Side chains at the interface of a minibinder and a GntR family regulator

The starting design is a 69-residue minibinder that lays its second strand and second helix against a bacterial GntR family transcriptional regulator.

Target sequence: MNIVVSNTSGVPIYEQIAKAIKNEILSGDLKENSALPSIRSLASELRVSVITTKRAYEELERDGFIYTLPGKGSYVAEQNKELLMEEKLREIEEKLGEAIDIANSIGLNFEELVGMLKTLKEL

Starting design: SLLDKVKALFEALGDEDDVEFTDDGSLKYFGGEGIPMTLEETVADFRMAFAENPDYFKNPEQAEAALNQ

Co-folded model of the target and the binder:
């Protein structure tokens, strides 16, 4: 599992780890019911604290991406259509928010931004 | 004591859940599945976590004080 984390991004490391694993699950690179690394093993590989890795796995489990079998480890959960749709909608909202922030910084008004979006959709 | 330091660090973290210390000096819950961590490993891990982001802790000042004892 290839995860790259950065202290300089302004995003907490546990969120970076959780997002990276979530993306691999959503892309199909991590299959349903496949085993994730143990928390301690992943923490060692990434050179981060066990606390950080545990928080990442707790977030993934809370969001329904993984499940834990006591004494055996954590596994990729069944991805249903509703969970996938919800996560994709959240991603769309995040990207649009970033675009809105950039538009505000250069004085691009709402109608101009909508016009850009309509043009991009037609390409 | 080392145990007192670990207890203070968990209190500062704000994780009041089922954290149990075994009689052999290991942490039943914290070290993940299958491999317990010693109290020394646990303190070192807390030090690493604090360096990564003090805001992981509900009370970062308490964590810093415990780490500096």
């Amino acid at each position: 599992m290839n995860i790259v984390v950065s202290n300089t991004s302004g995003v907490p490391i546990y969120e970076q780890i959780a997002k990276a694993i979530k993306n691999e699950i959503l892309s199909g690179d991590l299959k349903e019911n496949s085993a994730l690394p143990s928390i301690r093993s992943l923490a060692s590989e990434l050179r981060v604290s066990v606390i950080t890795t545990k928080r990442a796995y707790e977030e993934l489990e809370r969001d329904g991406f993984i499940y834990t079998l006591p004494g055996k480890g954590s596994y990729v959960a069944e991805q249903n259509k509703e969970l996938l749709m919800e996560e994709k909608l959240r991603e769309i909202e995040e990207k649009l928010g970033e675009a809105i922030d950039i538009a505000n910084s250069i004085g691009l008004n709402f109608e101009e931004l909508v016009g850009m979006l309509k043009t991009l959709k037609e390409l | 004591s080392l145990l007192d330091k670990v207890k203070a660090l968990f209190e500062a973290l704000g994780d009041e859940d089922d954290v149990e210390f075994t009689d052999d000096g290991s942490l039943k819950y914290f070290g993940g599945e299958g491999i317990p961590m010693t109290l020394e490993e646990t303190v070192a891990d807390f030090r690493m976590a604090f360096a990564e982001n003090p805001d992981y802790f509900k009370n970062p000042e308490q964590a810093e004080a415990a780490l500096n004892q």

On the binder's helix, D45 hydrogen bonds to the backbone of target V50 and I51, and E52 to target T52 and the backbone of S49. The strand runs past target R40, V50, I51 and K54. From the binder's loops, D15 forms a salt bridge with target K54, and Y56 rests against target Y14 and T52. Every structure and binding outcome here is a computer prediction, not a measurement. Each trial mutates the working design, meaning the best binder so far.

1. What happens when Y56Q trades a loop tyrosine for glutamine? The predicted effect is positive. The ring's packing against target Y14 and T52 gives way to a hydrogen bond with T52, so a smaller polar group may suit this spot. Nearby contacts shift too, with binder I35 now reaching target I39. Y56Q enters the working design.

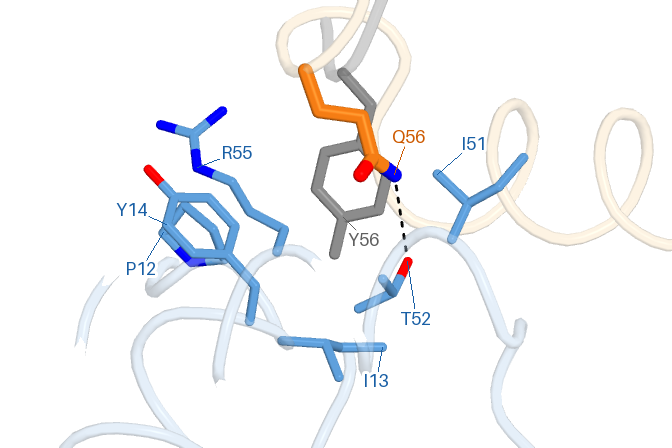
Y56Q beside target Y14, T52 and R55, with the old side chain gray, the new one orange and target residues blue. Only one of the repeated predictions is pictured each time, with dashes for its possible hydrogen bonds; the text goes by what most predictions agree on, which may be fewer bonds.

2. How does I35Y fare on the second strand? Predicted binding is about the same, so I35 stays. Isoleucine lies against target I39 and V50, whereas tyrosine leans on target R40, apparently an even exchange in this setting.

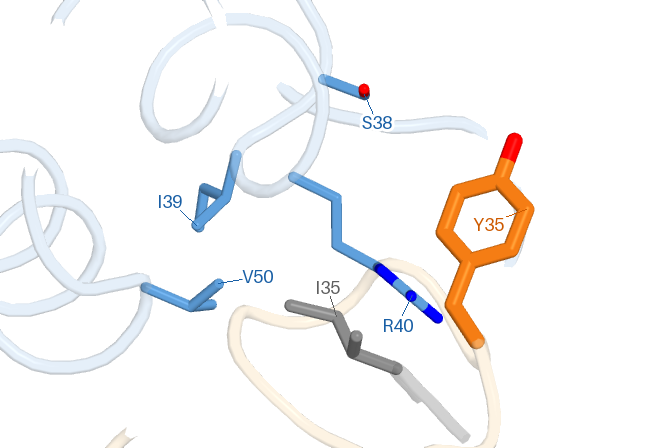
I35Y with target I39, R40 and V50.

3. What if K7L, in the first helix, accompanies Q56Y? The variant is predicted to bind worse and is set aside. Neither residue at position 7 keeps a contact with the target. The returning tyrosine meets target Y14, I51 and R55 but gives up the hydrogen bond to T52. That agrees with trial 1, although K7L may also contribute.

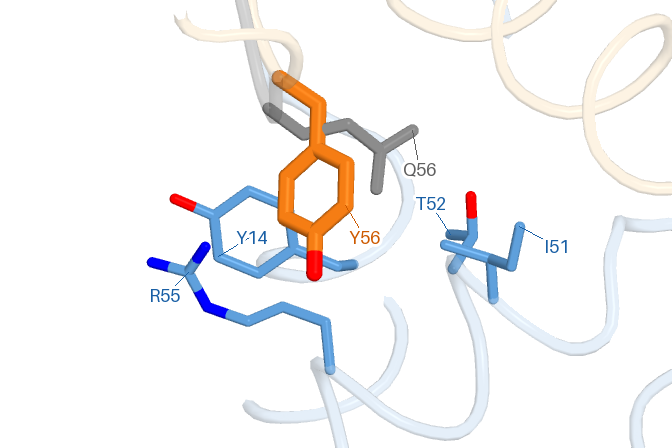
Q56Y among target Y14, I51, T52 and R55.

4. What comes of the loop mutations D18R and Q56P? Together they are computed to be unfavorable, and neither is kept. D18 sits near the like charge of target E58; arginine makes that a salt bridge but brings its own charge close to target K54. Proline touches target R55 and cannot supply glutamine's hydrogen bond to T52. Either mutation could be responsible.

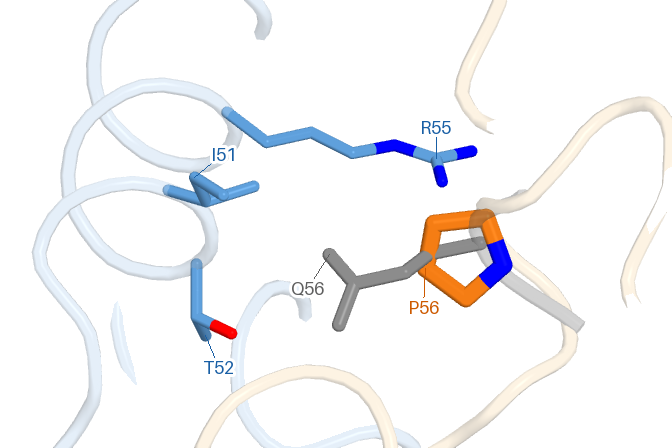
Q56P near target I51, T52 and R55.

5. How does the second helix respond to E52M? The predicted effect is strongly negative, and E52 stays. Glutamate fits against target I13 and V48 while hydrogen bonding to S49 and T52; with methionine, no reliable bound arrangement emerges. Methionine has similar reach but no carboxylate, which suggests that those hydrogen bonds help anchor the binder.

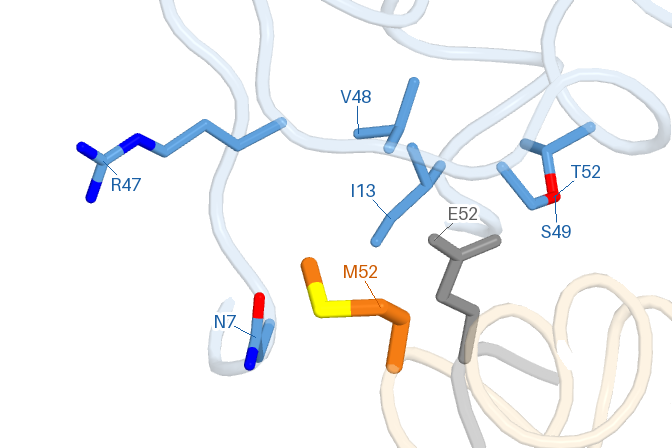
E52M with target I13, V48, S49 and T52.

6. What do Y29N, E33R and D45K do together? The variant is predicted to bind far worse and is dropped. In the working design, Y29 lies against target K54, E33 bonds to the backbone of target I39, and D45 to that of target V50 and I51. The variant cannot be placed with confidence. Lysine cannot accept hydrogen bonds as aspartate does, a plausible cause, but the three mutations are not separated.

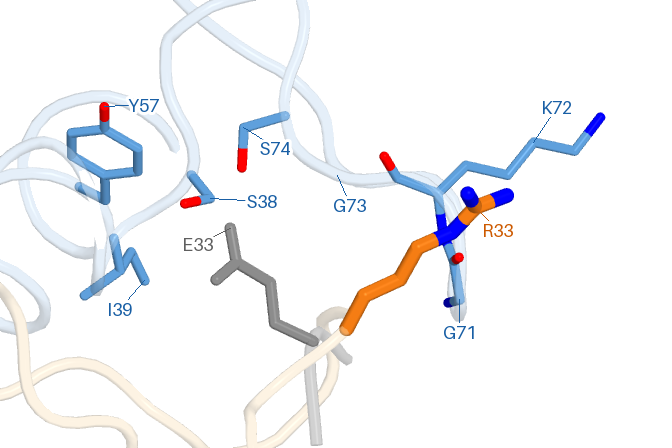
E33R near target I39, G71 and K72, with the variant laid onto the earlier design's pose.

7. What follows when F30D puts an acid in place of a ring on the second strand? This is computed to be favorable, and D30 is carried forward. Phenylalanine contacts target I51 and K54, while aspartate sits against target I39, which binder E33 and I35 cease to pack against. These contacts do not readily explain the gain.

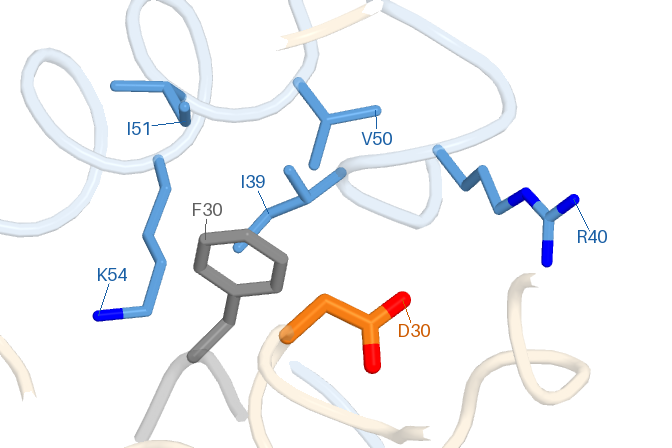
F30D with target I39, I51 and K54.

8. And if D30R reverses that charge while N53M alters a loop? The predicted effect is positive, and both join the working design. Position 30 trades its contact with target I39 for a backbone hydrogen bond to target K54. Where N53 only grazes target P12, methionine settles among target Y14, I51, T52 and R55. A flexible nonpolar chain plausibly suits that partly hydrophobic patch, though the credit cannot be divided. Binder Q56 loses its bond to target T52, so that bond appears dispensable here.

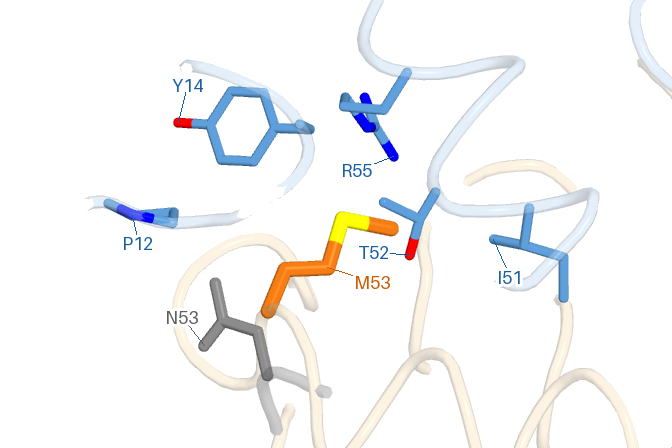
N53M among target P12, Y14, I51, T52 and R55.

9. Where do D15N, I35E and D45I lead? They are computed to be highly unfavorable and are discarded. No dependable pose is found. D15N removes the charge paired with target K54, I35E puts a charge where the binder meets nonpolar target I39 and V50, and D45I removes the group bonding to the target backbone at V50 and I51. Any of these could matter.

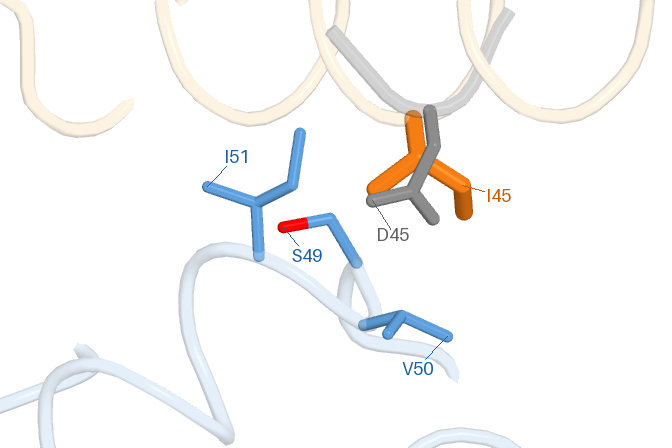
D45I beside target S49, V50 and I51, with the variant laid onto the earlier design's pose.

10. What about adjacent rings on the second strand, R30Y and G31F? This pair is predicted to bind worse, and the working design stands. Y30 lies against target I51 and K54 without arginine's backbone hydrogen bond. F31 reaches target I39, K54, Y57 and E58, where glycine makes hardly any contact. However, binder Y29 loses its hold on target I51 and K54, so the new packing may come at a neighbor's expense.

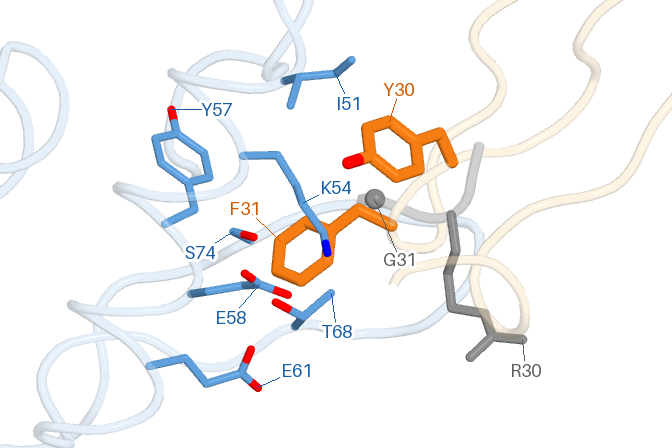
G31F and R30Y with target I51, K54, Y57 and E58.

11. What results from removing one ring with Y29D and adding another with A49F? The predicted effect is strongly negative, and neither is retained. On the helix, F49 extends alanine's contact with target I51 to T52 and R55. On the strand, D29 loses tyrosine's packing against target I51 and K54, and K54 also loses its salt bridges to binder D15 and D18 and its bond to binder R30. The disruption around K54 may outweigh the added packing.

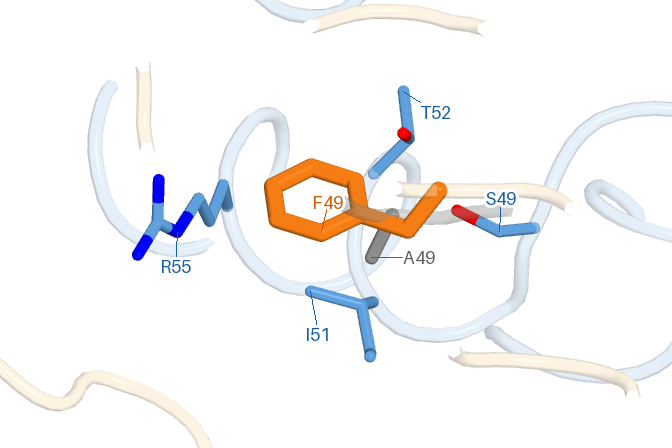
A49F beside target I51, T52 and R55.

12. How does the binder take L13H, G32K and I35Y? It is predicted to bind far worse, so all three are left behind. H13 hydrogen bonds to target S49 and T52, where leucine only brushes I51 and R55. K32 pairs with target E58, replacing glycine's backbone bond to target G71, and position 35 moves from target I39 and V50 to I51. The whole pose differs, so these attractive contacts probably replace the old fit instead of adding to it.

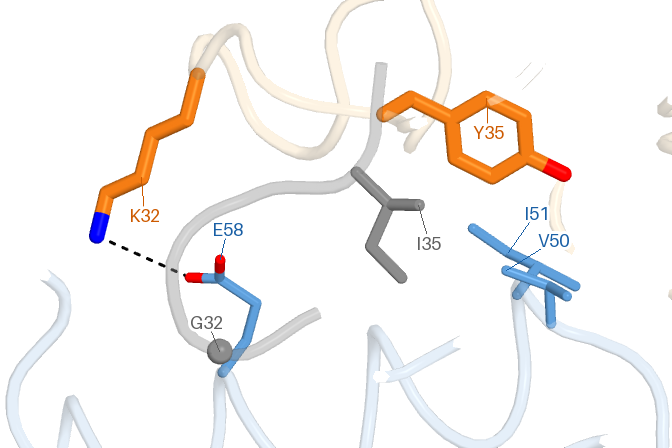
G32K and I35Y with target V50, I51 and E58, the old binder laid onto the new pose.

13. What if I35Y is paired with E33T instead? The combination is computed to be very unfavorable and is not adopted. T33 keeps glutamate's contact with target K72 but not G71, and Y35 leaves target I39 and V50 for R40. Backbone hydrogen bonds from binder R30 to target K54 and binder G32 to target G71 disappear. Since I35Y alone is neutral in an earlier design, the cost may lie in E33T, the pairing or the changed surroundings.

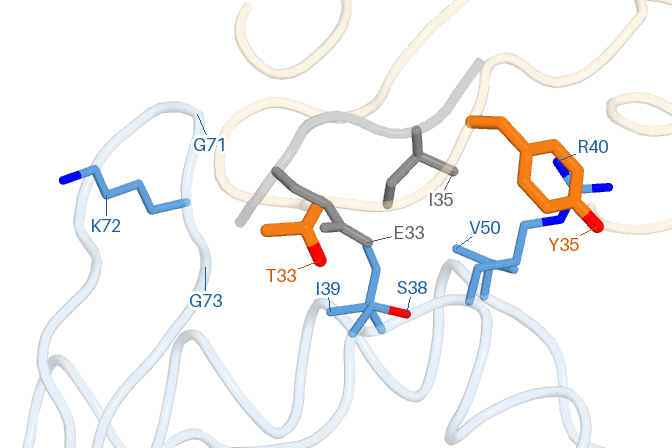
E33T and I35Y with target I39, R40, G71 and K72.

14. What happens when T22L, on the first strand, joins R30Y and G31F? The predicted effect is positive, and all three enter the working design. In place of glycine's faint contact, F31 spreads across target I39, K54, Y57, E58, E61 and T68. Y30 only skims target K54, losing arginine's bond, while binder Y29 keeps its packing and adds target V50. Only T22L distinguishes this from trial 10, yet position 22 has no lasting target contact before or after. Its influence is presumably indirect, perhaps through how the strands sit.

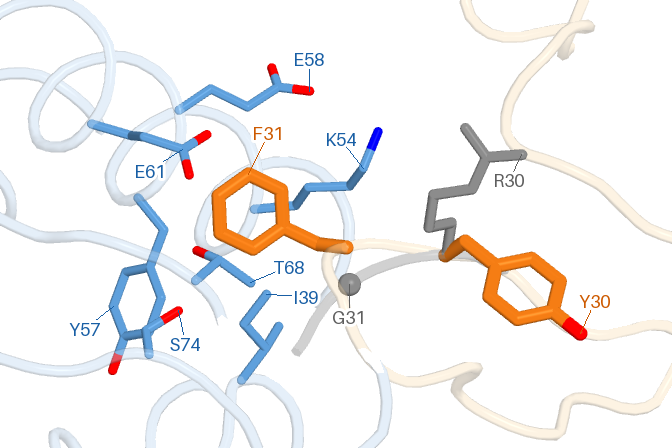
G31F and R30Y with target I39, K54, Y57, E61 and T68.

15. What do we get from F31Y with E52R? The variant is predicted to bind far worse and is rejected. Y31 retains most of the ring's packing and adds hydrogen bonds to target E61, T68 and the Y57 backbone. R52 scarcely meets the target and loses glutamate's bonds to target S49 and T52. Trial 5 makes that loss the likelier cause; F31Y alone remains untested.

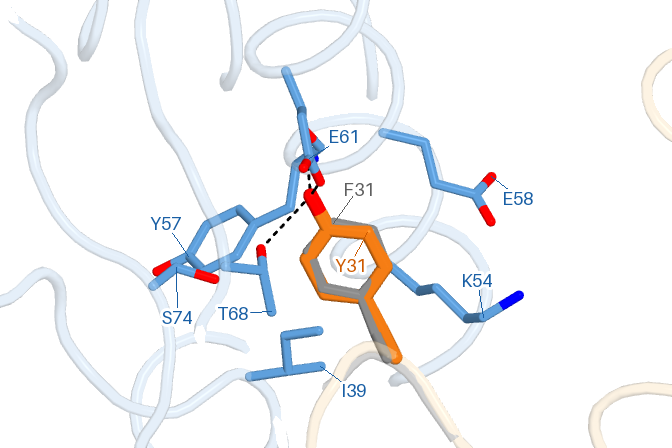
F31Y among target K54, Y57, E61 and T68.

16. How do Y30I, M37V and E52F play out? They are computed to be strongly unfavorable, and none is kept. The variant has no trustworthy placement on the target. Beforehand, Y30 and M37 make only glancing contact with target K54 and R40, respectively, so suspicion falls on E52F, whose ring cannot reproduce the hydrogen bonds to target S49 and T52.

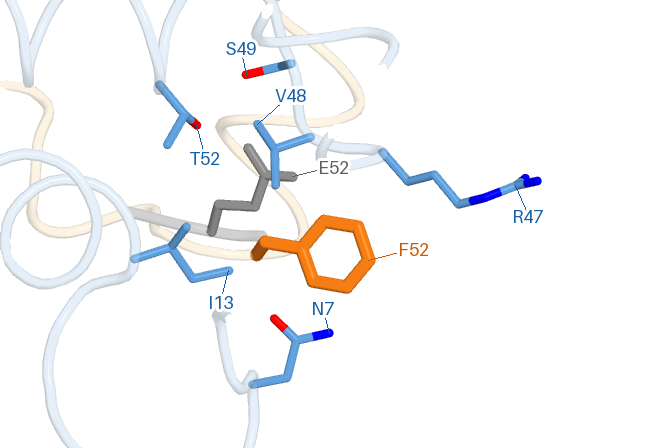
E52F with target I13, V48, S49 and T52.

17. What does lengthening an acid with D45E do? The predicted effect is neutral, and D45 remains. Glutamate keeps the bond to the backbone of target V50, gives up the contacts with target I51 and hydrogen bonds to target S49. A carboxylate of either length seems able to serve here.

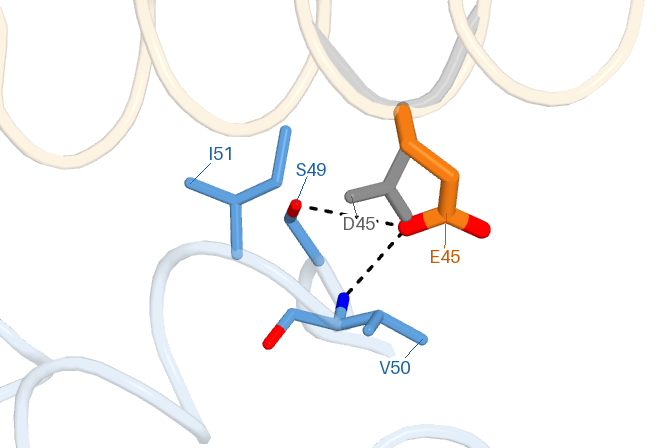
D45E beside target S49, V50 and I51.

18. What is the result of combining F31M, P36I and E52M? The predicted effect is sharply negative, leaving the working design unchanged. M31 covers less than the ring, missing target E61 and T68, while I36 preserves proline's backbone bond to target R40. M52 still touches target I13 and V48 but makes no hydrogen bonds. Together with trial 5, this suggests that packing alone is insufficient at position 52, though the other mutations may add to the loss.

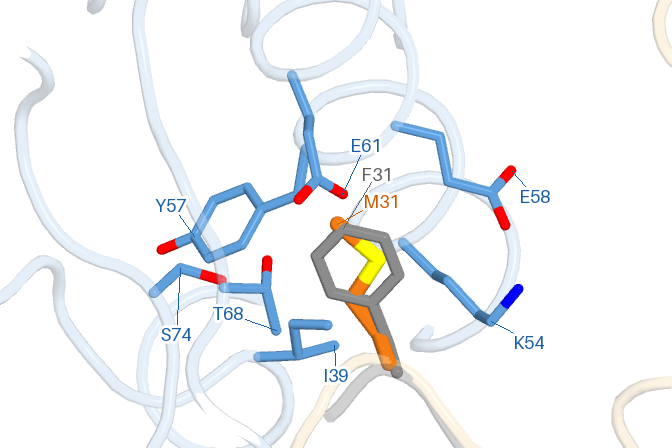
F31M with target I39, K54, Y57, E61 and T68.

19. Does removing a strand charge with E33Q change anything? The variant is predicted to bind about as well, so E33 stays. Glutamate lies at the fringe of target G71 and G73, whereas glutamine bonds to the G71 backbone and rests against G71 and K72. The closer contact with this target loop brings no clear advantage.

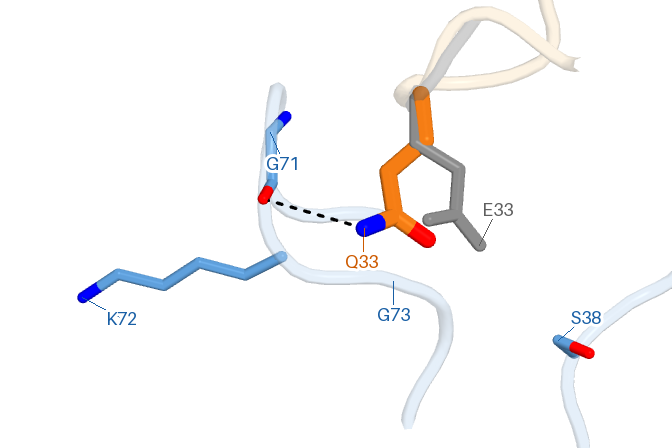
E33Q near target G71, K72 and G73.

The best design overall comes from trial 14. It differs from the start by T22L, F30Y, G31F, N53M and Y56Q, and is predicted to bind far better, with a confidently modelled interface.

Final design: SLLDKVKALFEALGDEDDVEFLDDGSLKYYFGEGIPMTLEETVADFRMAFAEMPDQFKNPEQAEAALNQ

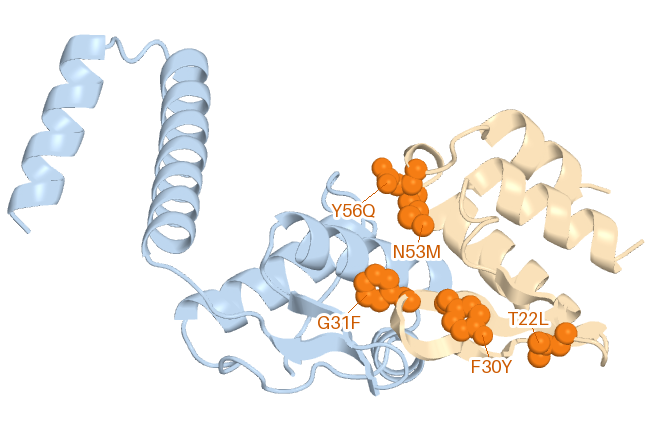
The whole final complex, with the target pale blue, the binder pale orange and side chains that differ from the start as orange spheres.

What, then, does this target want from a binder? The predictions favor acids on the second helix: glutamate at 52 to bond with target S49 and T52, and aspartate or glutamate at 45 to meet the target backbone around V50. Around these they favor nonpolar cover for target I51, supplied by binder L13, Y29, F46, A49 and M53, with glutamine preferred to tyrosine at 56. In the best design, binder D15 and D18 pair with target K54, G32 bonds backbone to backbone with target G71, and F31 lies across the patch around target Y57. The Y30 and F31 pair is favorable only in the company of L22.

The predictions argue against nonpolar or positive residues at binder positions 45 and 52, and against small polar replacements for Y29, although only E52M is tested alone. They also disfavor combinations that win new contacts while loosening those around target K54 or the backbone pairing with target G71.